Designing a minibinder against a cupin domain-containing protein from Sphaerobacter thermophilus

This site asks one small protein to handle several kinds of chemistry at once. It offers a strand whose backbone can take hydrogen bonds, acidic side chains set among leucines and isoleucine, and loops bearing aromatic rings and prolines. A binder has to cover the greasy parts without leaving the polar groups beside them buried and unpaired.

The target, a cupin domain-containing protein from Sphaerobacter thermophilus, has this sequence: MTEFLLTPSGERRLQVIESHIEPGGGSGDGLYSLPADAEFVHVIAGRLDIEVEGNHYHLTAGDSLTFPARSPHCWRNPSADEVTHVIWVLAPSPW

The starting design is a 65-residue minibinder: NRPVEGWKVTKVPSPPGVIRFRGEFIDNDGRRRSVDVDIPADIPLGLAWFLARIALLRKIERELQ

Predicted complex (target, then binder):
């Protein structure tokens, strides 16, 4: 996976990230939580499977999902041969 | 729409026990530079990416001072 940090260093109100997720790439085994209030994902191209608190979402280009960042979640690119492009937003910025 | 600013983060070959992340940036002189951080490998990868972003942003700030 390659990430591009789109918000400047020191911005505390939100963090915006563009991710390029290779086929079969993902957040790894297991669920995780982040120390922020909201997490948002928007699919620019490709597919993203995401699980949040036991609910499963199958996102494609143009789809978005907003959820509590502290909710246990994981995600992956289910494609065998296409790169997925997404925007993530965390609010507030946890750093 | 505007181009993304040039902070690129990748996972690079890592020693045992850690995941090494590389942040690439353009310094105040216009030169392409990079810094690395190591995150414990015994946590979920999504959390490791999150911690790496924070550590890299802090480290790059110090390089630009």

All structures and binding effects here are computed, so however reasonable they look, they remain unmeasured predictions.

At the start, the binder's W7 and V9 form backbone hydrogen bonds with target L5 and E3, along the target's N-terminal strand. The binder's helix runs from L45 and G46, which hydrogen-bond to the backbone of target S27, past F50 on a nonpolar patch and R53 in a salt bridge with target E3, to L57 against target W95. Every swap is made in the binder, on the best design so far.

Round 1 makes G6->R and L57->V, and predicted binding is much stronger. The loop glycine has no steady contact, while the arginine grazes target L5. In the helix, the shorter valine keeps leucine's contacts with target S9 and W95 but no longer reaches L5. These small shifts do not explain so large a gain, and neither swap can be credited alone. Both are carried forward.

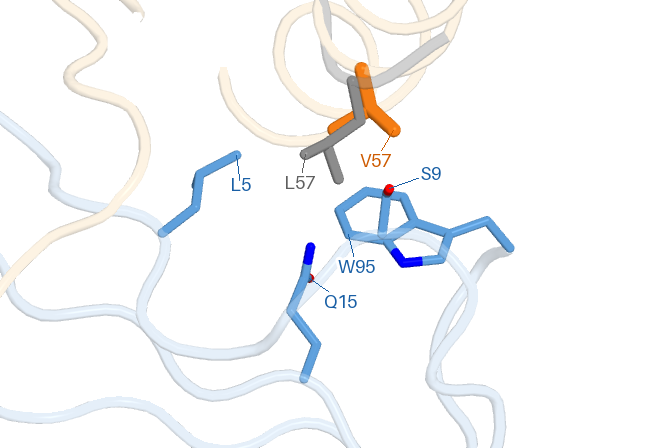
L57->V near target L5, S9, Q15 and W95, with the old side chain gray, the new one orange and target residues blue. Here and below, any dashes link polar atoms that lie close in one sampled model; the text counts only contacts that most of the models share.

Round 2, with K8->E and L47->V, comes out far behind in the prediction. Strand position 8 still lies against target T2 and F4, and helix position 47 against target Y32. However, binder P44 loses target Y32, binder L45 loses its hydrogen bond to target S27, and binder W7 loses target S9. A shorter side chain at 47 may seat the helix less well, and glutamate may be unwelcome beside a strand that carries the acidic target E3.

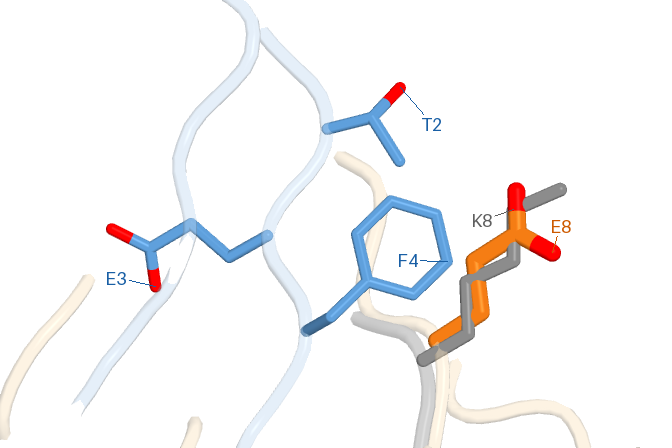
K8->E beside target T2, E3 and F4.

In round 3, E5->G and R53->H are predicted to weaken binding greatly. Loop position 5 only brushes target L5 and L6 either way. Arginine 53 lays its long chain over target L5 and I17 and pairs its charge with target E3. Histidine keeps I17 and hydrogen-bonds to E3, but gives up the salt bridge and L5. That loss is the likelier cause, although glycine could also loosen the loop.

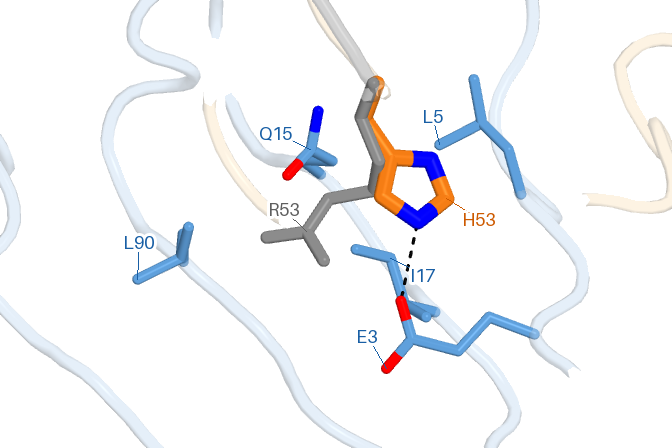
R53->H among target E3, L5, Q15, I17 and L90.

Round 4 combines V4->A, W7->F and V9->I, leaving predicted binding about level. Both backbone hydrogen bonds to the target strand survive. Alanine loses a faint loop contact with target L6, phenylalanine keeps target L5 but not S9, and isoleucine no longer rests on L5. Binder R53 also leaves L5 and gains a hydrogen bond to target Q15. Gains and losses may cancel, and the swaps are not kept.

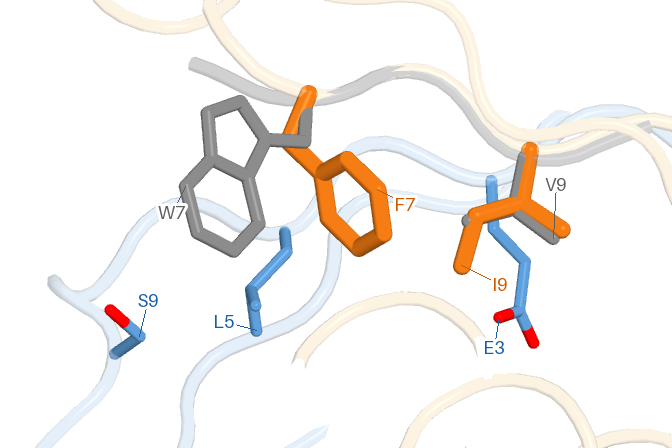
W7->F and V9->I alongside target E3, L5 and S9.

With R2->N and K11->R, round 5 scores above the best design so far. Loop position 2 has no steady contact before or after, and strand position 11 only skims target M1, so any effect is probably indirect. Binder N1 now rests on target P8. Both swaps are kept, and in the resulting design binder R6 lies against target F4 and L6 and forms a salt bridge with target E18.

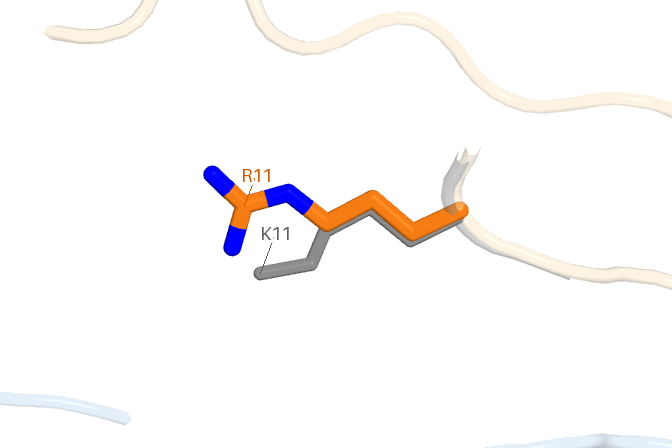
K11->R, with no target residue near enough to be drawn.

Round 6 tries V4->A and P44->V, which are predicted to impair binding severely. The variant has no reliable modelled placement, so its contacts cannot be read. Before the swaps, V4 has no steady contact, while P44 sits on target Y32 just ahead of the helix. Since V4->A is part of the neutral set in round 4, suspicion falls on losing the proline, whose rigid ring may shape the entry to the helix.

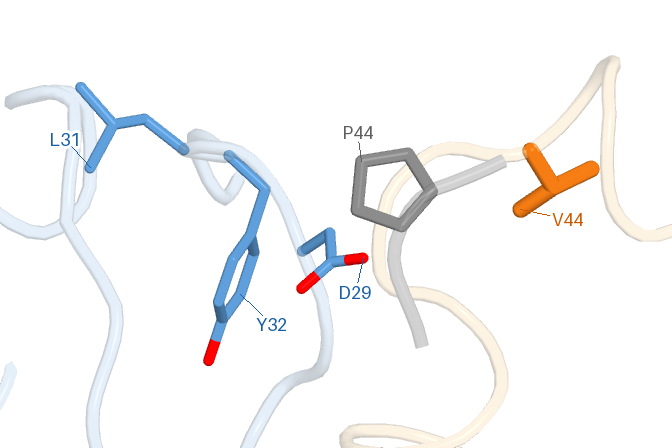
P44->V near target D29, L31 and Y32, with the variant laid onto the earlier design's pose.

Round 7 brings V9->R and G46->Y, and predicted binding is far weaker, again with no trustworthy arrangement of the complex. V9 normally covers target L5 from the paired strand, a nonpolar setting that would poorly suit a charge. G46 sits where the helix meets the backbone of target S27, which may leave little room for a ring. Either swap could be responsible.

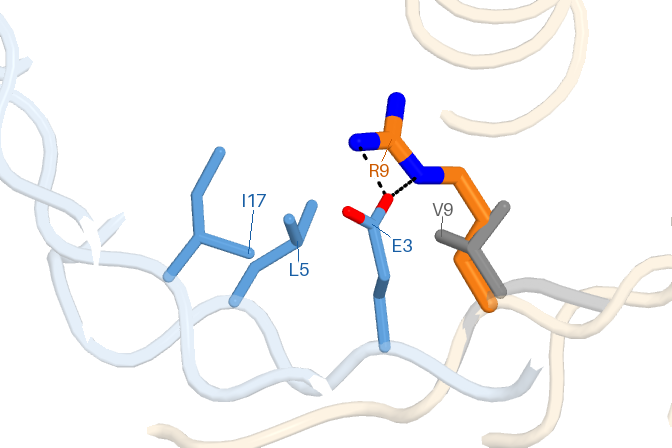
V9->R near target E3, L5 and I17.

In round 8, N1->S and R53->Y score far below the best design so far. How this variant would sit on the target is uncertain. The swaps replace the asparagine touching target P8 and the arginine spanning target E3, L5 and I17. Tyrosine offers nonpolar surface but cannot form a salt bridge, so the result fits a need for positive charge at 53 without isolating it.

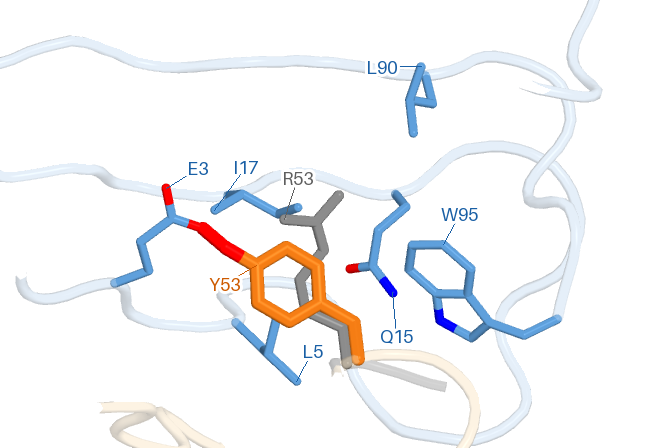
R53->Y among target E3, L5, Q15, I17, L90 and W95.

Round 9 pairs K8->E with I54->L and is predicted to weaken binding sharply. Glutamate again keeps lysine's contacts with target T2 and F4. In the helix, isoleucine touches target P94 and W95, whereas the differently branched leucine touches only W95. Binder N1 also leaves target P8. A second large drop with K8->E suggests that the charge reversal is costly, though each comes with a helix swap.

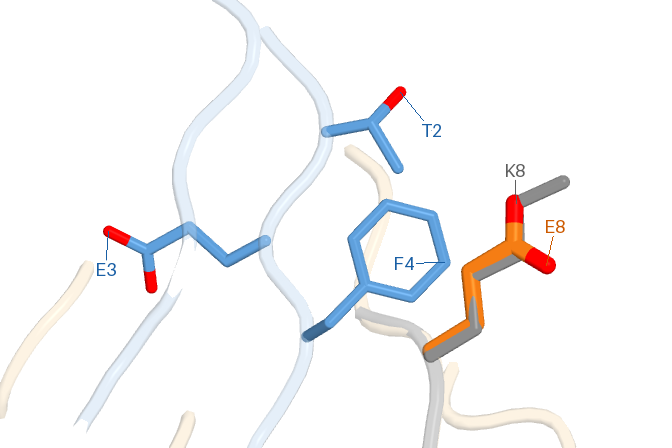
K8->E next to target T2, E3 and F4.

Round 10, with R6->I and L47->V, falls far behind in the prediction. Isoleucine rests on target L5, giving up arginine's contacts with target F4 and L6 and its salt bridge to E18. The neighboring binder W7 loses both its backbone hydrogen bond and its packing with target L5, so the end of the strand pairing appears to fray. Valine 47 still touches target Y32, but as in round 2 it may share the blame.

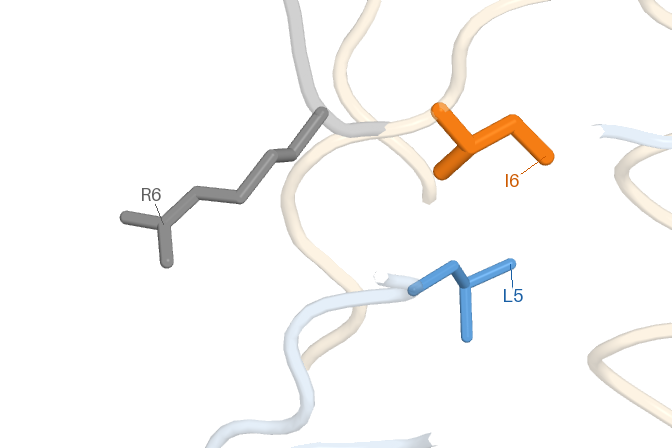
R6->I near target L5, with the old binder laid onto the new pose.

Round 11 makes N1->S, F50->H and V57->L, and predicted binding is weaker. Serine loses target P8. Phenylalanine 50 covers target L34, P35, L90 and P94, while the smaller, more polar histidine holds only L34 and P94. Leucine 57 regains target L5, but binder I54 loses target W95. Poorer coverage of the nonpolar patch is a plausible cause, though the restored leucine may also matter.

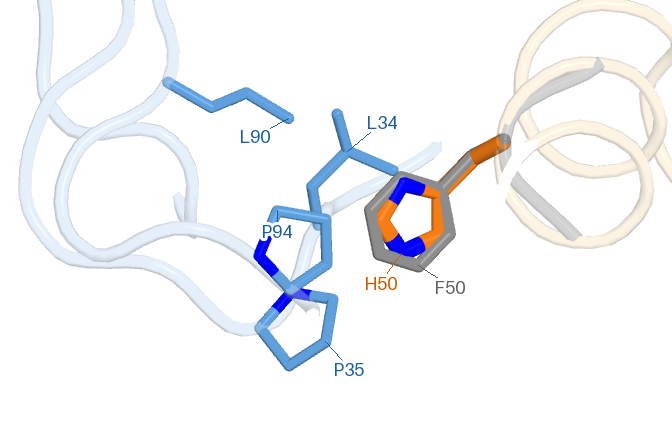
F50->H against target L34, P35, L90 and P94.

In round 12, R6->Y, L47->Q and A55->Q are predicted to impair binding heavily. Tyrosine merely grazes target L5 and L6, and the salt bridge with target E18 is gone. Glutamine 47 stays on target Y32 but is more polar than leucine, and binder L45 loses its hydrogen bond to target S27. Helix position 55 has no steady contact either way. As in round 10, positions 6 and 47 change together, so their effects cannot be separated.

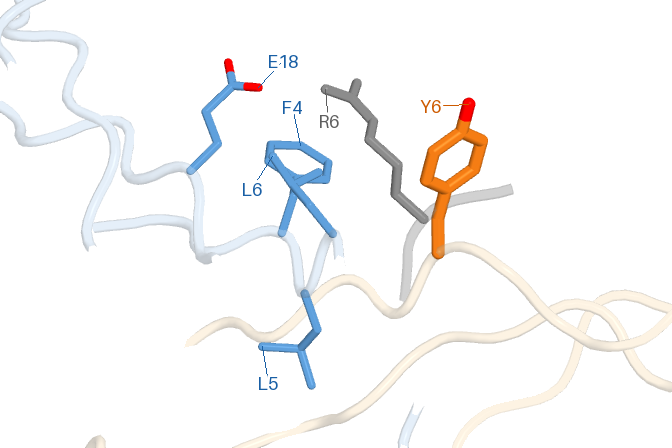
R6->Y near target F4, L5, L6 and E18.

Round 13 tests W7->Q and R11->L, and comes out far behind in the prediction. Glutamine keeps the backbone hydrogen bond and side-chain contact with target L5 but loses S9, while position 11 still only skims target M1. Phenylalanine also loses S9 in the neutral round 4, so the difference may lie in having an aromatic face against L5. Removing the charge at 11 could contribute too.

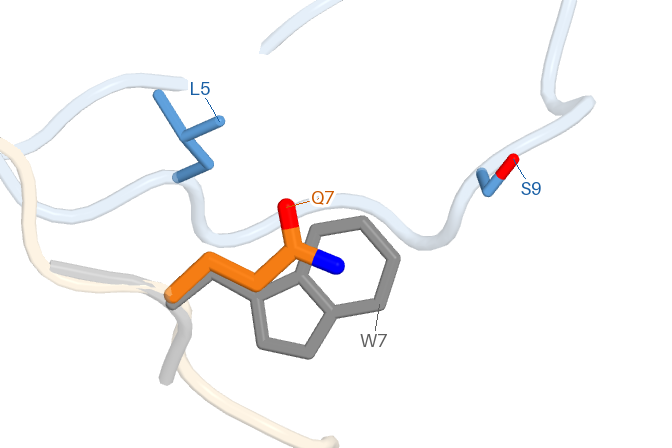
W7->Q beside target L5 and S9.

With F50->E and R53->Q in round 14, predicted binding is much weaker. Glutamate hydrogen-bonds to target Q15 and W95 and still touches L34, but abandons P35, L90 and P94. Glutamine hydrogen-bonds to target E3, without arginine's salt bridge or its cover of L5 and I17. The new hydrogen bonds seem poor compensation for lost nonpolar packing and an acid placed in a greasy patch.

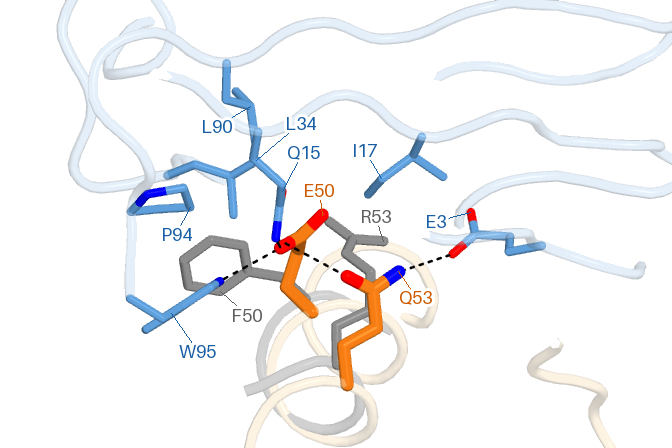
F50->E and R53->Q among target E3, Q15, I17, L34, L90, P94 and W95.

Round 15 combines P3->L, V4->A and V9->I, which are predicted to strengthen binding. Loop positions 3 and 4 previously have no steady contact. Now leucine brushes target P8, which binder N1 leaves, and alanine nestles against target L6, T7 and P8. Isoleucine keeps valine's backbone hydrogen bond to target E3 and its contact with L5. The alanine and isoleucine bring no net gain in round 4, so their setting seems to matter, and removing the proline may let the loop settle closer. All three are kept.

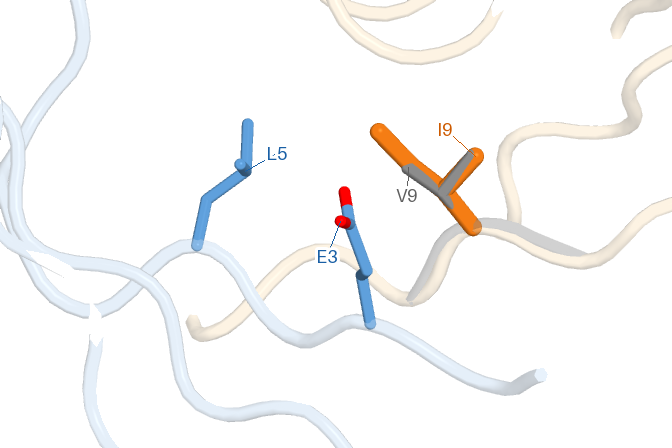
V9->I beside target E3 and L5.

Round 16, with A4->K and G46->M, scores far below the best design so far. Lysine loses all of alanine's contacts with the target loop. Methionine reaches target M1, S27, Y32 and W75, but the backbone hydrogen bonds from binder positions 45 and 46 to S27 disappear, and binder L47 leaves target Y32. The added bulk probably pushes the start of the helix off the target, in keeping with round 7.

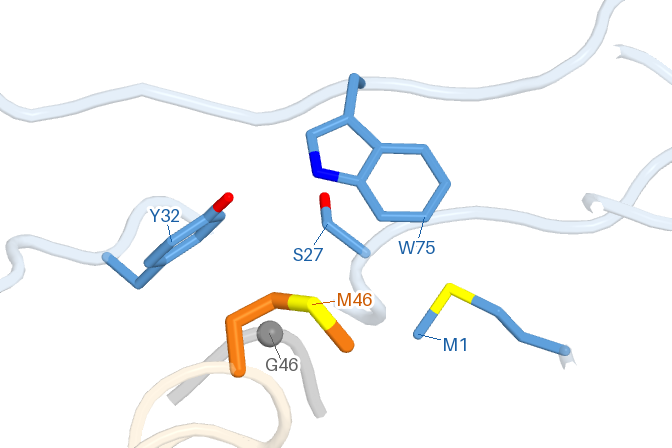
G46->M among target M1, S27, Y32 and W75.

The best design overall comes from round 15. It carries R2->N, P3->L, V4->A, G6->R, V9->I, K11->R and L57->V, and has a confidently modelled interface and far stronger predicted binding than the start.

Its sequence is: NNLAERWKITRVPSPPGVIRFRGEFIDNDGRRRSVDVDIPADIPLGLAWFLARIALVRKIERELQ

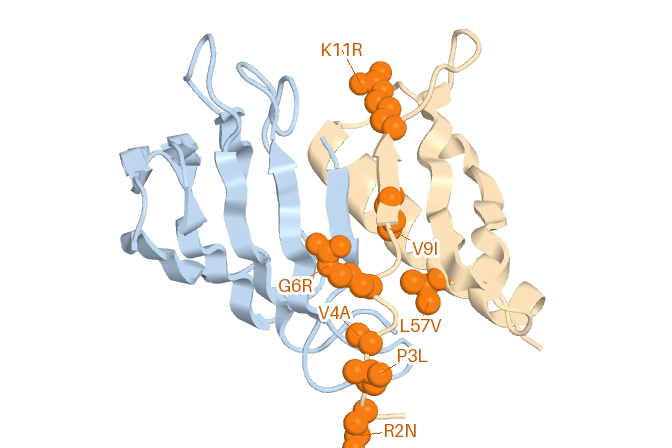
The whole final complex, with the target pale blue, the binder pale orange and side chains that differ from the start as orange spheres.

Because the swaps come in groups, each positional preference is an inference. Along the target's N-terminal strand, the predictions favor intact backbone pairing, with an aromatic residue at binder position 7 and valine or isoleucine at 9 covering target L5. They favor lysine over glutamate at 8, and a small alanine at 4 against target L6, T7 and P8. Arginines at 6 and 53 suit target E18 and E3, supplying both positive charge and a long chain for packing.

Along the binder's helix, the predictions favor proline at 44 and leucine at 47 on target Y32, with glycine at 46 allowing a close approach to target S27. Phenylalanine at 50, isoleucine at 54 and valine at 57 cover the nonpolar surface running from target L34 to W95. The changes to avoid are bulk at 46, polar side chains at 7 or 50, an acid at 8, and loss of either arginine, even when the replacement makes new contacts or hydrogen bonds.